# Changing an antibody Fv against a DUF2059 domain-containing protein

The surface covered by this antibody is mostly helical. Tyrosines, leucines and methionines give it greasy patches, lysines add positive charge, and a neighboring loop carries a proline and acidic residues. The target is a DUF2059 domain-containing protein from Xanthomonadaceae. The binder is an Fv, a VH domain paired with a VL domain. All structures and rankings here were computed from modeled interfaces; none was measured.

Target sequence: MPAVATDSAASRLAQAARFDYATKLATTLALQGHIPKANFDCVAAIPLGTYTGPIAGFIGSKLNTDEIATALSFYESPVGGKYTQYGIVQFYKLKAIPEDLTVPDIDKNEMQQIVAFSRSSAGVKLMAPDFSRGMVLAAKSAEDKELVACGYKGAL

Starting Fv, VH then VL: VH: EVQLVQSGAEVKEPGSSVKVSCKASGGNLFRSTVSWVRQAPGQGLEWMGVIIPILHYINYAQKFQGRVTITADESTTTVYMELSSLRSDDTALYYCARDGLRTKKKKIKLRWFDPWGQGTLVTVSS VL: AIRMTQSPSSLSASVGDRVTITCRASQSVRWALNWYQQKPGKAPKVLIYGASNLASGVPSRFSGSGSGTDFTLTISRLQPEDFATYYCQQSLGDALSFGGGTKVEIK

Predicted structure:
């Protein structure tokens, strides 16, 4: 079989930064209330792993080994966890979802660590708007198979 | 109390661009959610777009897509809105506003705009 | 985009009056609706968030009610400083929109 995009470092990064979670969430929120409930329940049950593999493959196509290691060092750290959670909270806020989520308290020193990462070679790539679009596109084929299996025939 | 301070009024020719700045007094906007809203003379409020600098997140209202660019400068903690290809009907007062995160025991509830900047009048001559 | 319709577009009232302003959304915004006050030459100021929650420092004579598509701002005892224009604003999702405004004038 051709190489499976299960590189443990890239897959770890997709999970630690919750890129797979965020990509699935964007789809489920776009469909909620817009398709029959049975079809939506099927979509909501799509395994997170459907997104992890394609996203890990995309990460590996854009970042070299050193950049992935730098990103893992950040995202697996306490400050990286806060940054990721802050992003999820802002995502729910921007989508007007009434959710009881803990807002992380990011202090001045932690902020400086986030800024330092954002200026690294890895951070410049990962935090660019193109990168997020690339991850969505990388997962689209696998996602579309699951959406069809759930009875959704439209385009996203 | 935090105040948003915007750059001064501008008079522009049709077809040109304008860039308006927004800065927090005594703080910074890097971790804030900042929206831009305009108000033509005698008219209501119109949302233009949003930025969250720390997340590198930007979203524009469809009406302005392709003409508006919202950016932030981390070093000065300033947010900018640039509107290009100006027309006379772009004459308006342009506001920045912080999209306040109201929490109860650190749990998100809702969003609203507080505070607002003082506004920047942009006049596009005919 | 969700269209917001405010009524009336203007009204005249006396100090002490009870004033009611309504806002209707073209589709449900649940309770993601805010009210702002704007005085001439000033930036808008939030009064009510999430349909019914009074913003910090706003006098208790202001109240909000409603959910879904129909919302009301009430001023129970109009004061001289309340003559202003009021805007509703939906905050459901990314595409925000404002109502057309209601100008409250002295009778």
């Amino acid at each position: 079989m051709p190489a499976v995009a299960t590189d443990s470092a890239a897959s770890r990064l997709a999970q630690a930064a919750r890129f797979d979670y965020a990509t699935k969430l964007a789809t489920t929120l776009a469909l909620q209330g817009h398709i029959p409930k049975a079809n939506f329940d099927c979509v909501a049950a799509i395994p997170l792993g459907t997104y992890t593999g394609p996203i890990a493959g995309f990460i590996g196509s854009k970042l070299n080994t050193d950049e992935i290691a730098t990103a893992l060092s950040f995202y697996e750290s306490p400050v990286g966890g806060k940054y990721t959670q802050y992003g999820i909270v802002q995502f729910y806020k921007l989508k007007a979802i009434p959710e009881d989520l803990t807002v992380p308290d990011i202090d001045k020193n932690e902020m400086q660590q986030i800024v330092a990462f954002s200026r690294s070679s890895a951070g410049v790539k990962l935090m660019a708007p193109d990168f997020s679009r690339g991850m969505v596109l990388a997962a689209k084929s696998a996602e579309d198979k699951e959406l069809v299996a759930c009875g959704y025939k439209g385009a996203l | 109390e935090v105040q948003l301070v915007q750059s001064g009024a501008e008079v522009k020719e049709p077809g040109s661009s304008v860039k308006v700045s927004c800065k927090a007094s005594g703080g910074n906007l890097f971790r804030s959610t900042v929206s831009w809203v305009r108000q033509a003379p005698g008219q209501g409020l119109e949302w233009m777009g949003v930025i969250i600098p720390i997340l590198h997140y930007i979203n524009y209202a469809q009406k302005f897509q392709g003409r508006v660019t919202i950016t932030a400068d981390e070093s000065t903690t300033t947010v900018y809105m640039e509107l290009s290809s100006l027309r006379s009907d772009d004459t308006a007062l342009y506001y920045c506003a912080r999209d306040g995160l109201r929490t109860k025991k650190k749990k998100i509830k809702l969003r609203w705009f507080d505070p607002w900047g003082q506004g920047t009048l942009v006049t596009v001559s005919s | 985009a969700i269209r917001m319709t405010q009524s009336p577009s203007s009204l005249s009232a006396s100090v002490g009056d009870r004033v009611t302003i309504t806002c209707r959304a073209s589709q449900s915004v649940r309770w993601a609706l805010n009210w702002y006050q704007q005085k001439p030459g000033k930036a808008p100021k939030v009064l009510i968030y999430g349909a019914s929650n009074l913003a910090s420092g706003v006098p208790s004579r202001f109240s909000g009610s409603g959910s879904g598509t129909d919302f009301t701002l009430t001023i129970s005892r109009l004061q001289p400083e309340d003559f202003a224009t009021y805007y509703c604003q939906q905050s459901l999702g990314d595409a925000l929109s404002f109502g057309g405004g209601t100008k409250v004038e002295i009778k």

Residues are numbered sequentially along each chain, not by an antibody scheme. In the starting model, CDR-H1 and CDR-H2 of VH covered target Y83, Y86, Q90, M111 and V115. CDR-H3 ran along target K93, L94 and the loop to L101, while VL touched target K95 and P98. Each variant below was compared with the parent sequence, the best design so far, and replaced it only if it ranked better.

**Variant 1.** The swaps were VH I52V/T103I/R111A and VL L92V. In the parent sequence, VH I52 packed on target Q90 and VH R111 on target K93 and L94; VH T103 and VL L92 made only slight contact, with target V103 and A96. The variant ranked far worse. I103 and V92 packed more firmly on those same neighbors, but A111 kept only K93 and V52 just grazed Y86. The short alanine probably could not replace arginine's reach.

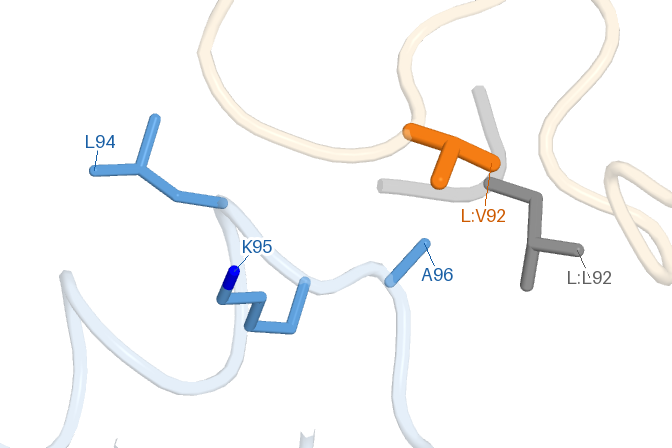
VL L92V beside target L94, K95 and A96, with the old side chain gray, the new one orange and the target residues blue. Throughout, dashed lines are the polar contacts of just the one model drawn; some don't hold up in repeat predictions, and the text doesn't count them.

**Variant 2.** Next came VH F30V/L55H/I108E and VL A32L. VH F30 had packed on target M111 and V115, and L55 on Y83, Y86, G87 and Q90. I108 had lain against V89, K93, E99 and L101, while VL A32 touched A96 lightly. Predicted affinity decreased sharply. The model did not settle on a reliable placement, so no new contacts can be read. One plausible factor is the charge that I108E put in a greasy side chain's place.

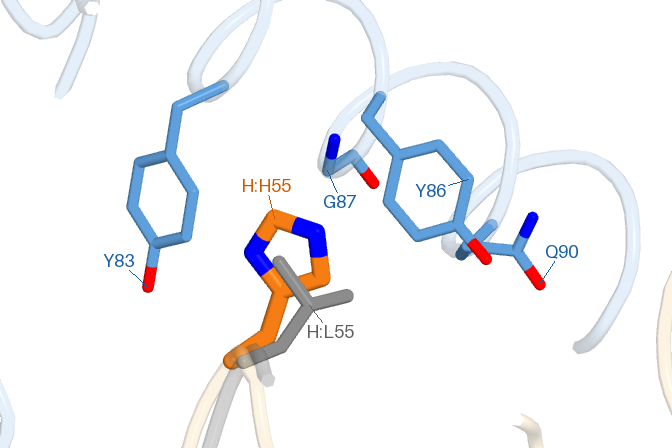
VH L55H laid onto the earlier pose, near target Y83, Y86, G87 and Q90.

**Variant 3.** This variant combined VH Y57F/K107N with VL L92Y/D94Q. VH Y57 had packed on target L94 and K107 on D100. VL L92 had brushed A96, and VL D94 had formed a salt bridge with K95. The parent sequence outperformed it by a wide margin in silico. Again the binding pose was too uncertain to interpret. D94Q removed the negative charge that had paired with the target lysine, which may have contributed.

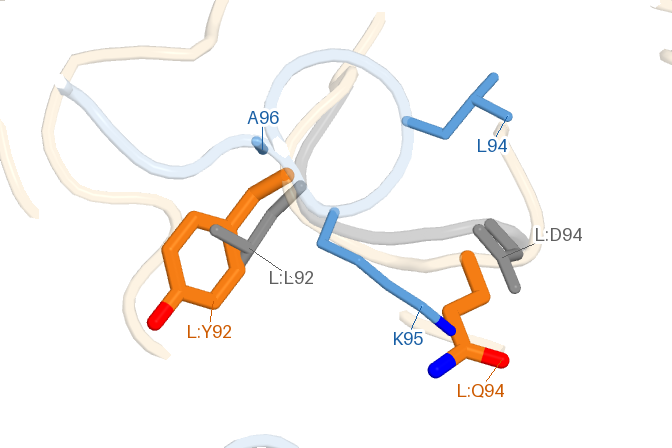
VL D94Q and L92Y laid onto the earlier pose, near target L94, K95 and A96.

**Variant 4.** The swaps were VH Y57R/D99N/K107F and VL A32G. Y57 had rested on target L94, the backbone of D99 had hydrogen-bonded to K93, K107 had packed on D100, and VL A32 had grazed A96. The set was predicted to impair binding severely, and its modeled pose could not be trusted. K107F, like K107N before it, took a positive charge away from target D100, a possible but unisolated cause.

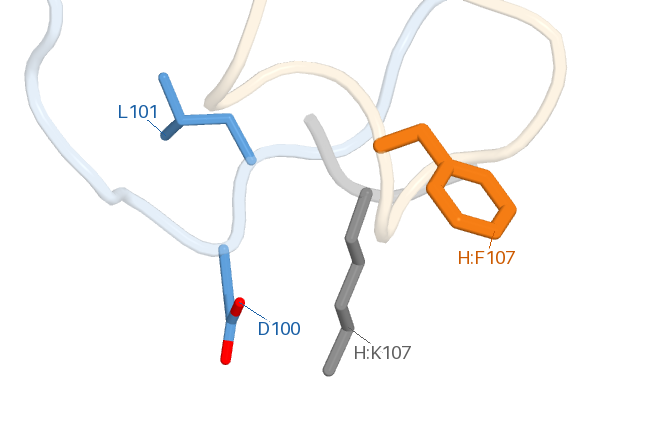
VH K107F laid onto the earlier pose, near target D100 and L101.

**Variant 5.** Four VH swaps were made: I52L/L55D/K106N/R111N. I52 had packed on target Q90, and L55 on Y83, Y86, G87 and Q90. K106 had shared a backbone-to-backbone hydrogen bond with V103, and R111 had covered K93 and L94. The variant ranked far worse, without a dependable model of its contacts. L55D probably suited its site poorly, since it put a charge where leucine had packed against two tyrosines.

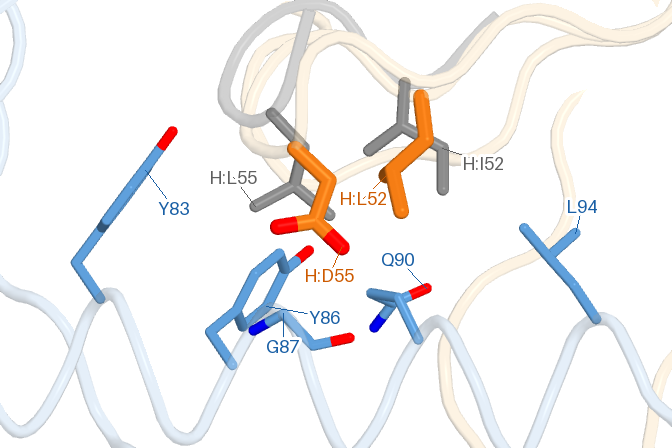
VH L55D and I52L laid onto the earlier pose, near target Y83, Y86, G87, Q90 and L94.

**Variant 6.** Here the swaps were VH R31T/I54A/L55T/R111P. R31 had made a backbone hydrogen bond to target Y86 and a side-chain one to the backbone of I106, and had packed on M111. I54 had bonded to Y83 through its backbone and packed on Y83, Y86, M111 and I114. L55 and R111 had the contacts described above. Predicted affinity fell steeply, and the new interface stayed unresolved. I54A probably gave up much of the greasy bulk at that spot.

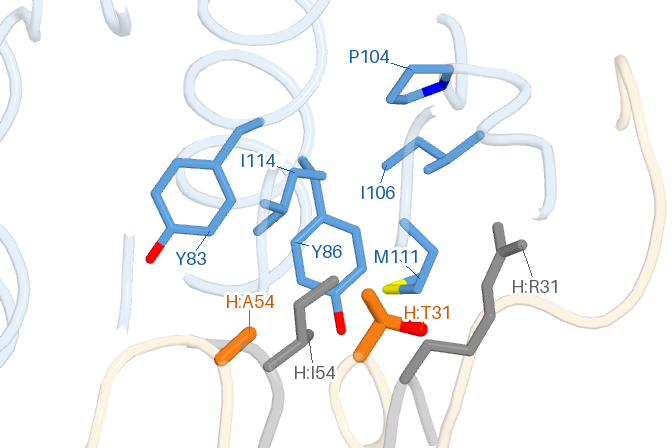
VH I54A and R31T near target Y83, Y86, P104, I106, M111 and I114.

**Variant 7.** VH R31K/Y57F/L101T/I108K came next. R31 and I108 had the contacts already described; Y57 had packed on target L94 and L101 on K93. The variant underperformed the parent sequence in silico, though less drastically than those before it. K31, F57 and T101 kept their predecessors' contacts, but K108 held none steadily. A charged lysine was probably a poor stand-in for greasy isoleucine.

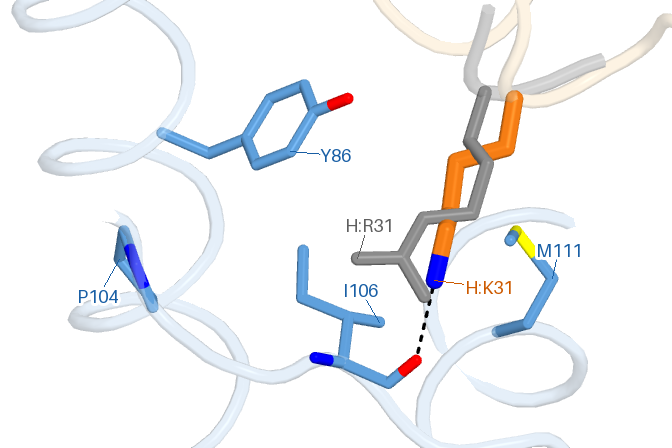
VH R31K near target Y86, P104, I106 and M111.

**Variant 8.** The swaps were VH F30Y/H56Y/G100L/R111V. F30 had packed on target M111 and V115, H56 on M127, and R111 on K93 and L94, while G100 only skimmed K93. This set ranked far worse. Y56 gained a hydrogen bond to S118 and still packed on M127, but Y30 lost V115, and neither L100 nor V111 found a steady contact. Valine was probably too short to do arginine's job at position 111.

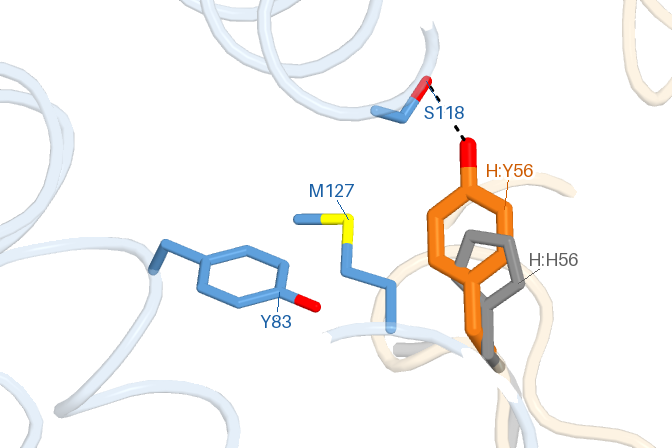
VH H56Y near target Y83, S118 and M127.

**Variant 9.** Only two residues changed: VH L55F and VL W31Y. L55 had packed on target Y83, Y86, G87 and Q90, and VL W31 on P98. The pair was predicted to impair binding strongly. With no reliable pose, the damage cannot be assigned to either swap; phenylalanine's greater bulk at position 55 is one possibility.

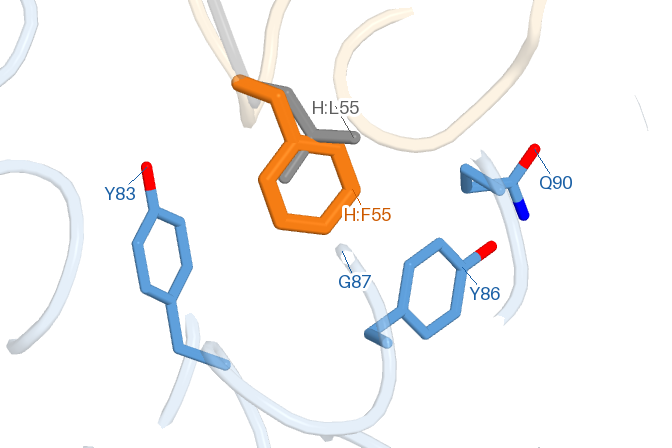
VH L55F near target Y83, Y86, G87 and Q90.

**Variant 10.** This was VH I54L/K109I. I54 had bonded to target Y83 through its backbone and packed on Y83, Y86, M111 and I114; K109 had no steady contact. The variant outperformed the parent sequence in silico, so both swaps were carried forward. L54 kept the backbone bond but packed on Y86 alone, while I109 now packed on K93. Removing a positive charge near that target lysine may have helped, though the swaps were not separated.

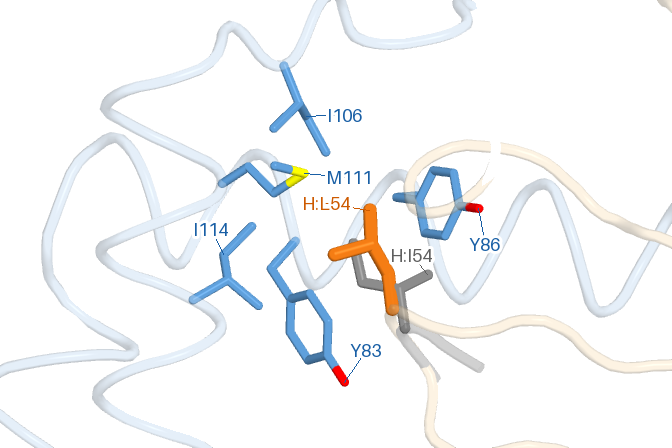
VH I54L near target Y83, Y86, I106, M111 and I114.

**Variant 11.** On the new parent sequence, the swaps were VH L55I/G100L and VL S91G/L92I. L55 still packed on target Y83, Y86, G87 and Q90. The other three made only slight contacts, G100 with K93, S91 with A96, and L92 with K95 and A96. The variant ranked worse. I55 kept every leucine contact and I92 packed on A96, so those contacts do not explain the loss. L100 again added bulk without a steady partner, which may have been a cost.

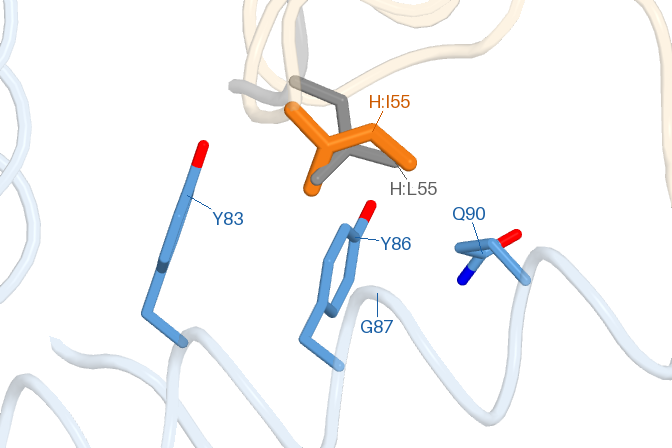
VH L55I near target Y83, Y86, G87 and Q90.

**Variant 12.** VH R31K/H56P followed. In this parent sequence, the R31 side chain hydrogen-bonded to the backbone of target I106 and packed on M111, while H56 packed on S118 and M127. Predicted affinity was essentially unchanged, and the parent sequence stayed. K31 kept both contacts and added a backbone bond to Y86; P56 kept only M127. Lysine, also long and positively charged, was probably a close substitute for arginine.

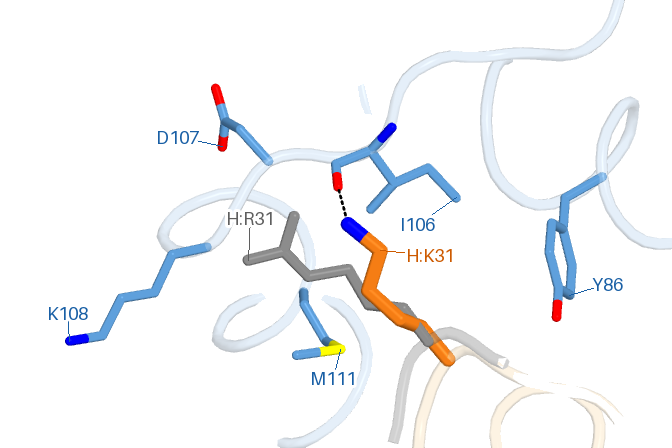
VH R31K near target Y86, I106, D107, K108 and M111.

**Variant 13.** The swaps were VH L101V/I108K. L101 had no steady contact in this parent sequence, and I108 packed on target P98. The pair ranked worse. V101 gained packing on K93, but K108 once more had no steady contact. As in variant 7, trading a greasy side chain for a charged one is the likelier problem.

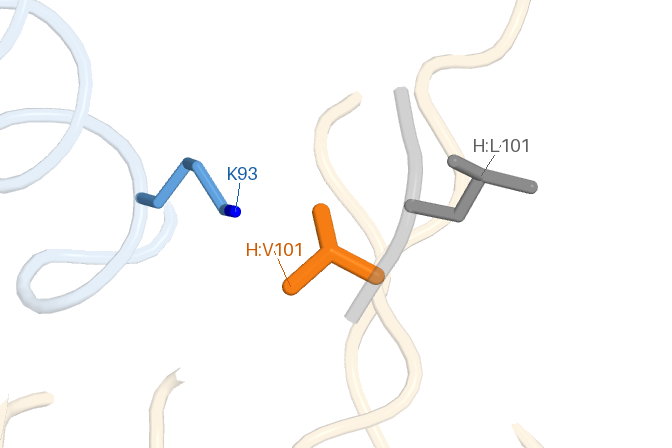
VH L101V near target K93.

**Variant 14.** VH R31K/S32A/G100A/I108Y were combined. R31 had bonded to the backbone of target I106 and packed on M111. S32 had no steady contact, G100 barely met K93, and I108 packed on P98. This variant was predicted to improve binding and became the parent sequence with all four swaps. K31 kept the I106 bond and added a backbone bond to Y86, A32 and A100 made only slight contacts, and Y108 still packed on P98. That aromatic contact may have helped, but hydrogen bonds to K93 from T33 and D99 were lost, so the contacts do not fully explain the gain.

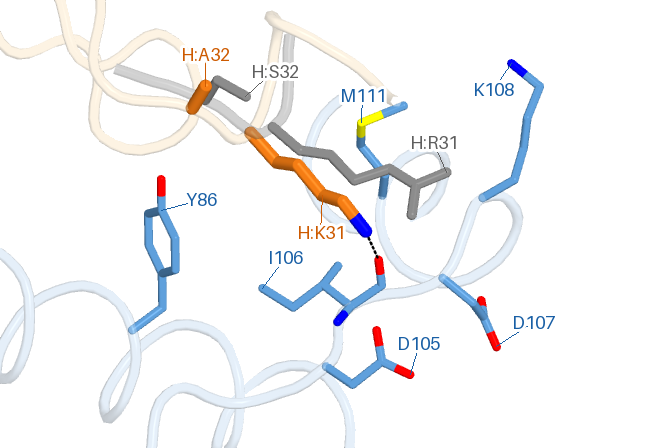
VH R31K and S32A near target Y86, D105, I106, D107, K108 and M111.

**Variant 15.** VH K31W/L54I was tried next. K31 had bonded to target Y86 through its backbone and to the backbone of I106 through its side chain. L54 had a backbone bond to Y83 and packed on Y86 and I114. The variant ranked far worse, and the modeled pose shifted. W31 packed on M111 but lost the I106 bond, while I54 kept only packing on Y83. Tryptophan's lack of lysine's charged end may have mattered.

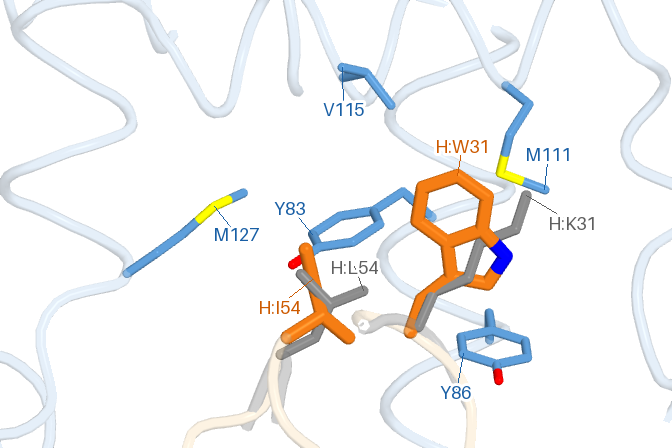
VH K31W and L54I, with the old binder laid onto the new pose, near target Y83, Y86, M111, V115 and M127.

**Variant 16.** The swaps were VH K31Y and VL R30W. K31 had the same two hydrogen bonds, and the VL R30 side chain bonded to the backbone of target K95 and A96. Predicted affinity decreased greatly. Y31 packed on M111 and W30 on P98, but all those hydrogen bonds disappeared. The exchange of polar contacts for aromatic packing was probably unfavorable, though neither swap was tested alone.

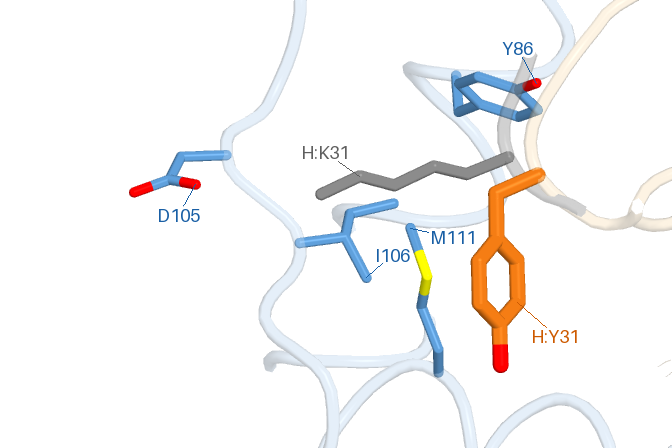
VH K31Y near target Y86, D105, I106 and M111.

The best design overall was variant 14, which carried VH R31K/S32A/I54L/G100A/I108Y/K109I. It was predicted to bind far better than the starting Fv, with a confidently modeled interface.

Final Fv, VH then VL: VH: EVQLVQSGAEVKEPGSSVKVSCKASGGNLFKATVSWVRQAPGQGLEWMGVIIPLLHYINYAQKFQGRVTITADESTTTVYMELSSLRSDDTALYYCARDALRTKKKKYILRWFDPWGQGTLVTVSS VL: AIRMTQSPSSLSASVGDRVTITCRASQSVRWALNWYQQKPGKAPKVLIYGASNLASGVPSRFSGSGSGTDFTLTISRLQPEDFATYYCQQSLGDALSFGGGTKVEIK

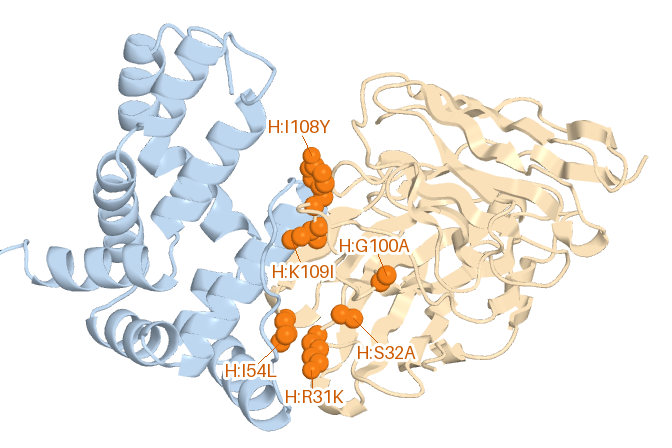
The whole final complex, with the target pale blue, the binder pale orange and the side chains that differ from the start shown as orange spheres.

**What this target wants from a binder.** The predictions favor a greasy VH center facing the target's tyrosine-lined helix. Leucine at VH 55 covered Y83, Y86, G87 and Q90, and none of its five replacements appeared in a better-ranked variant, although each came with other swaps. At VH 54, a medium-sized greasy side chain looks suitable: leucine was in the best design, while the set containing alanine fared badly.

VH 31 seems to want a long, positively charged side chain that can bond to the backbone of target I106. Arginine and lysine both did so; the sets with threonine, tryptophan or tyrosine ranked far worse.

Along CDR-H3, arginine at VH 111 packed on target K93 and L94, and every set that shortened it did poorly. VH 108 favored isoleucine or tyrosine over lysine or glutamate, and isoleucine at VH 109 could pack on K93. At VH 100, small residues look safer than leucine.

On VL, arginine at position 30 offered hydrogen bonds to the backbone of target K95 and A96. The salt bridge from VL D94 to K95 is less certain, since the final model lacked it. Overall, the predictions advise against placing charges in the greasy center, shortening VH R111, or giving up the polar contacts of VH 31 for aromatic bulk. Because most swaps were tested together, these are preferences to test singly, not settled rules.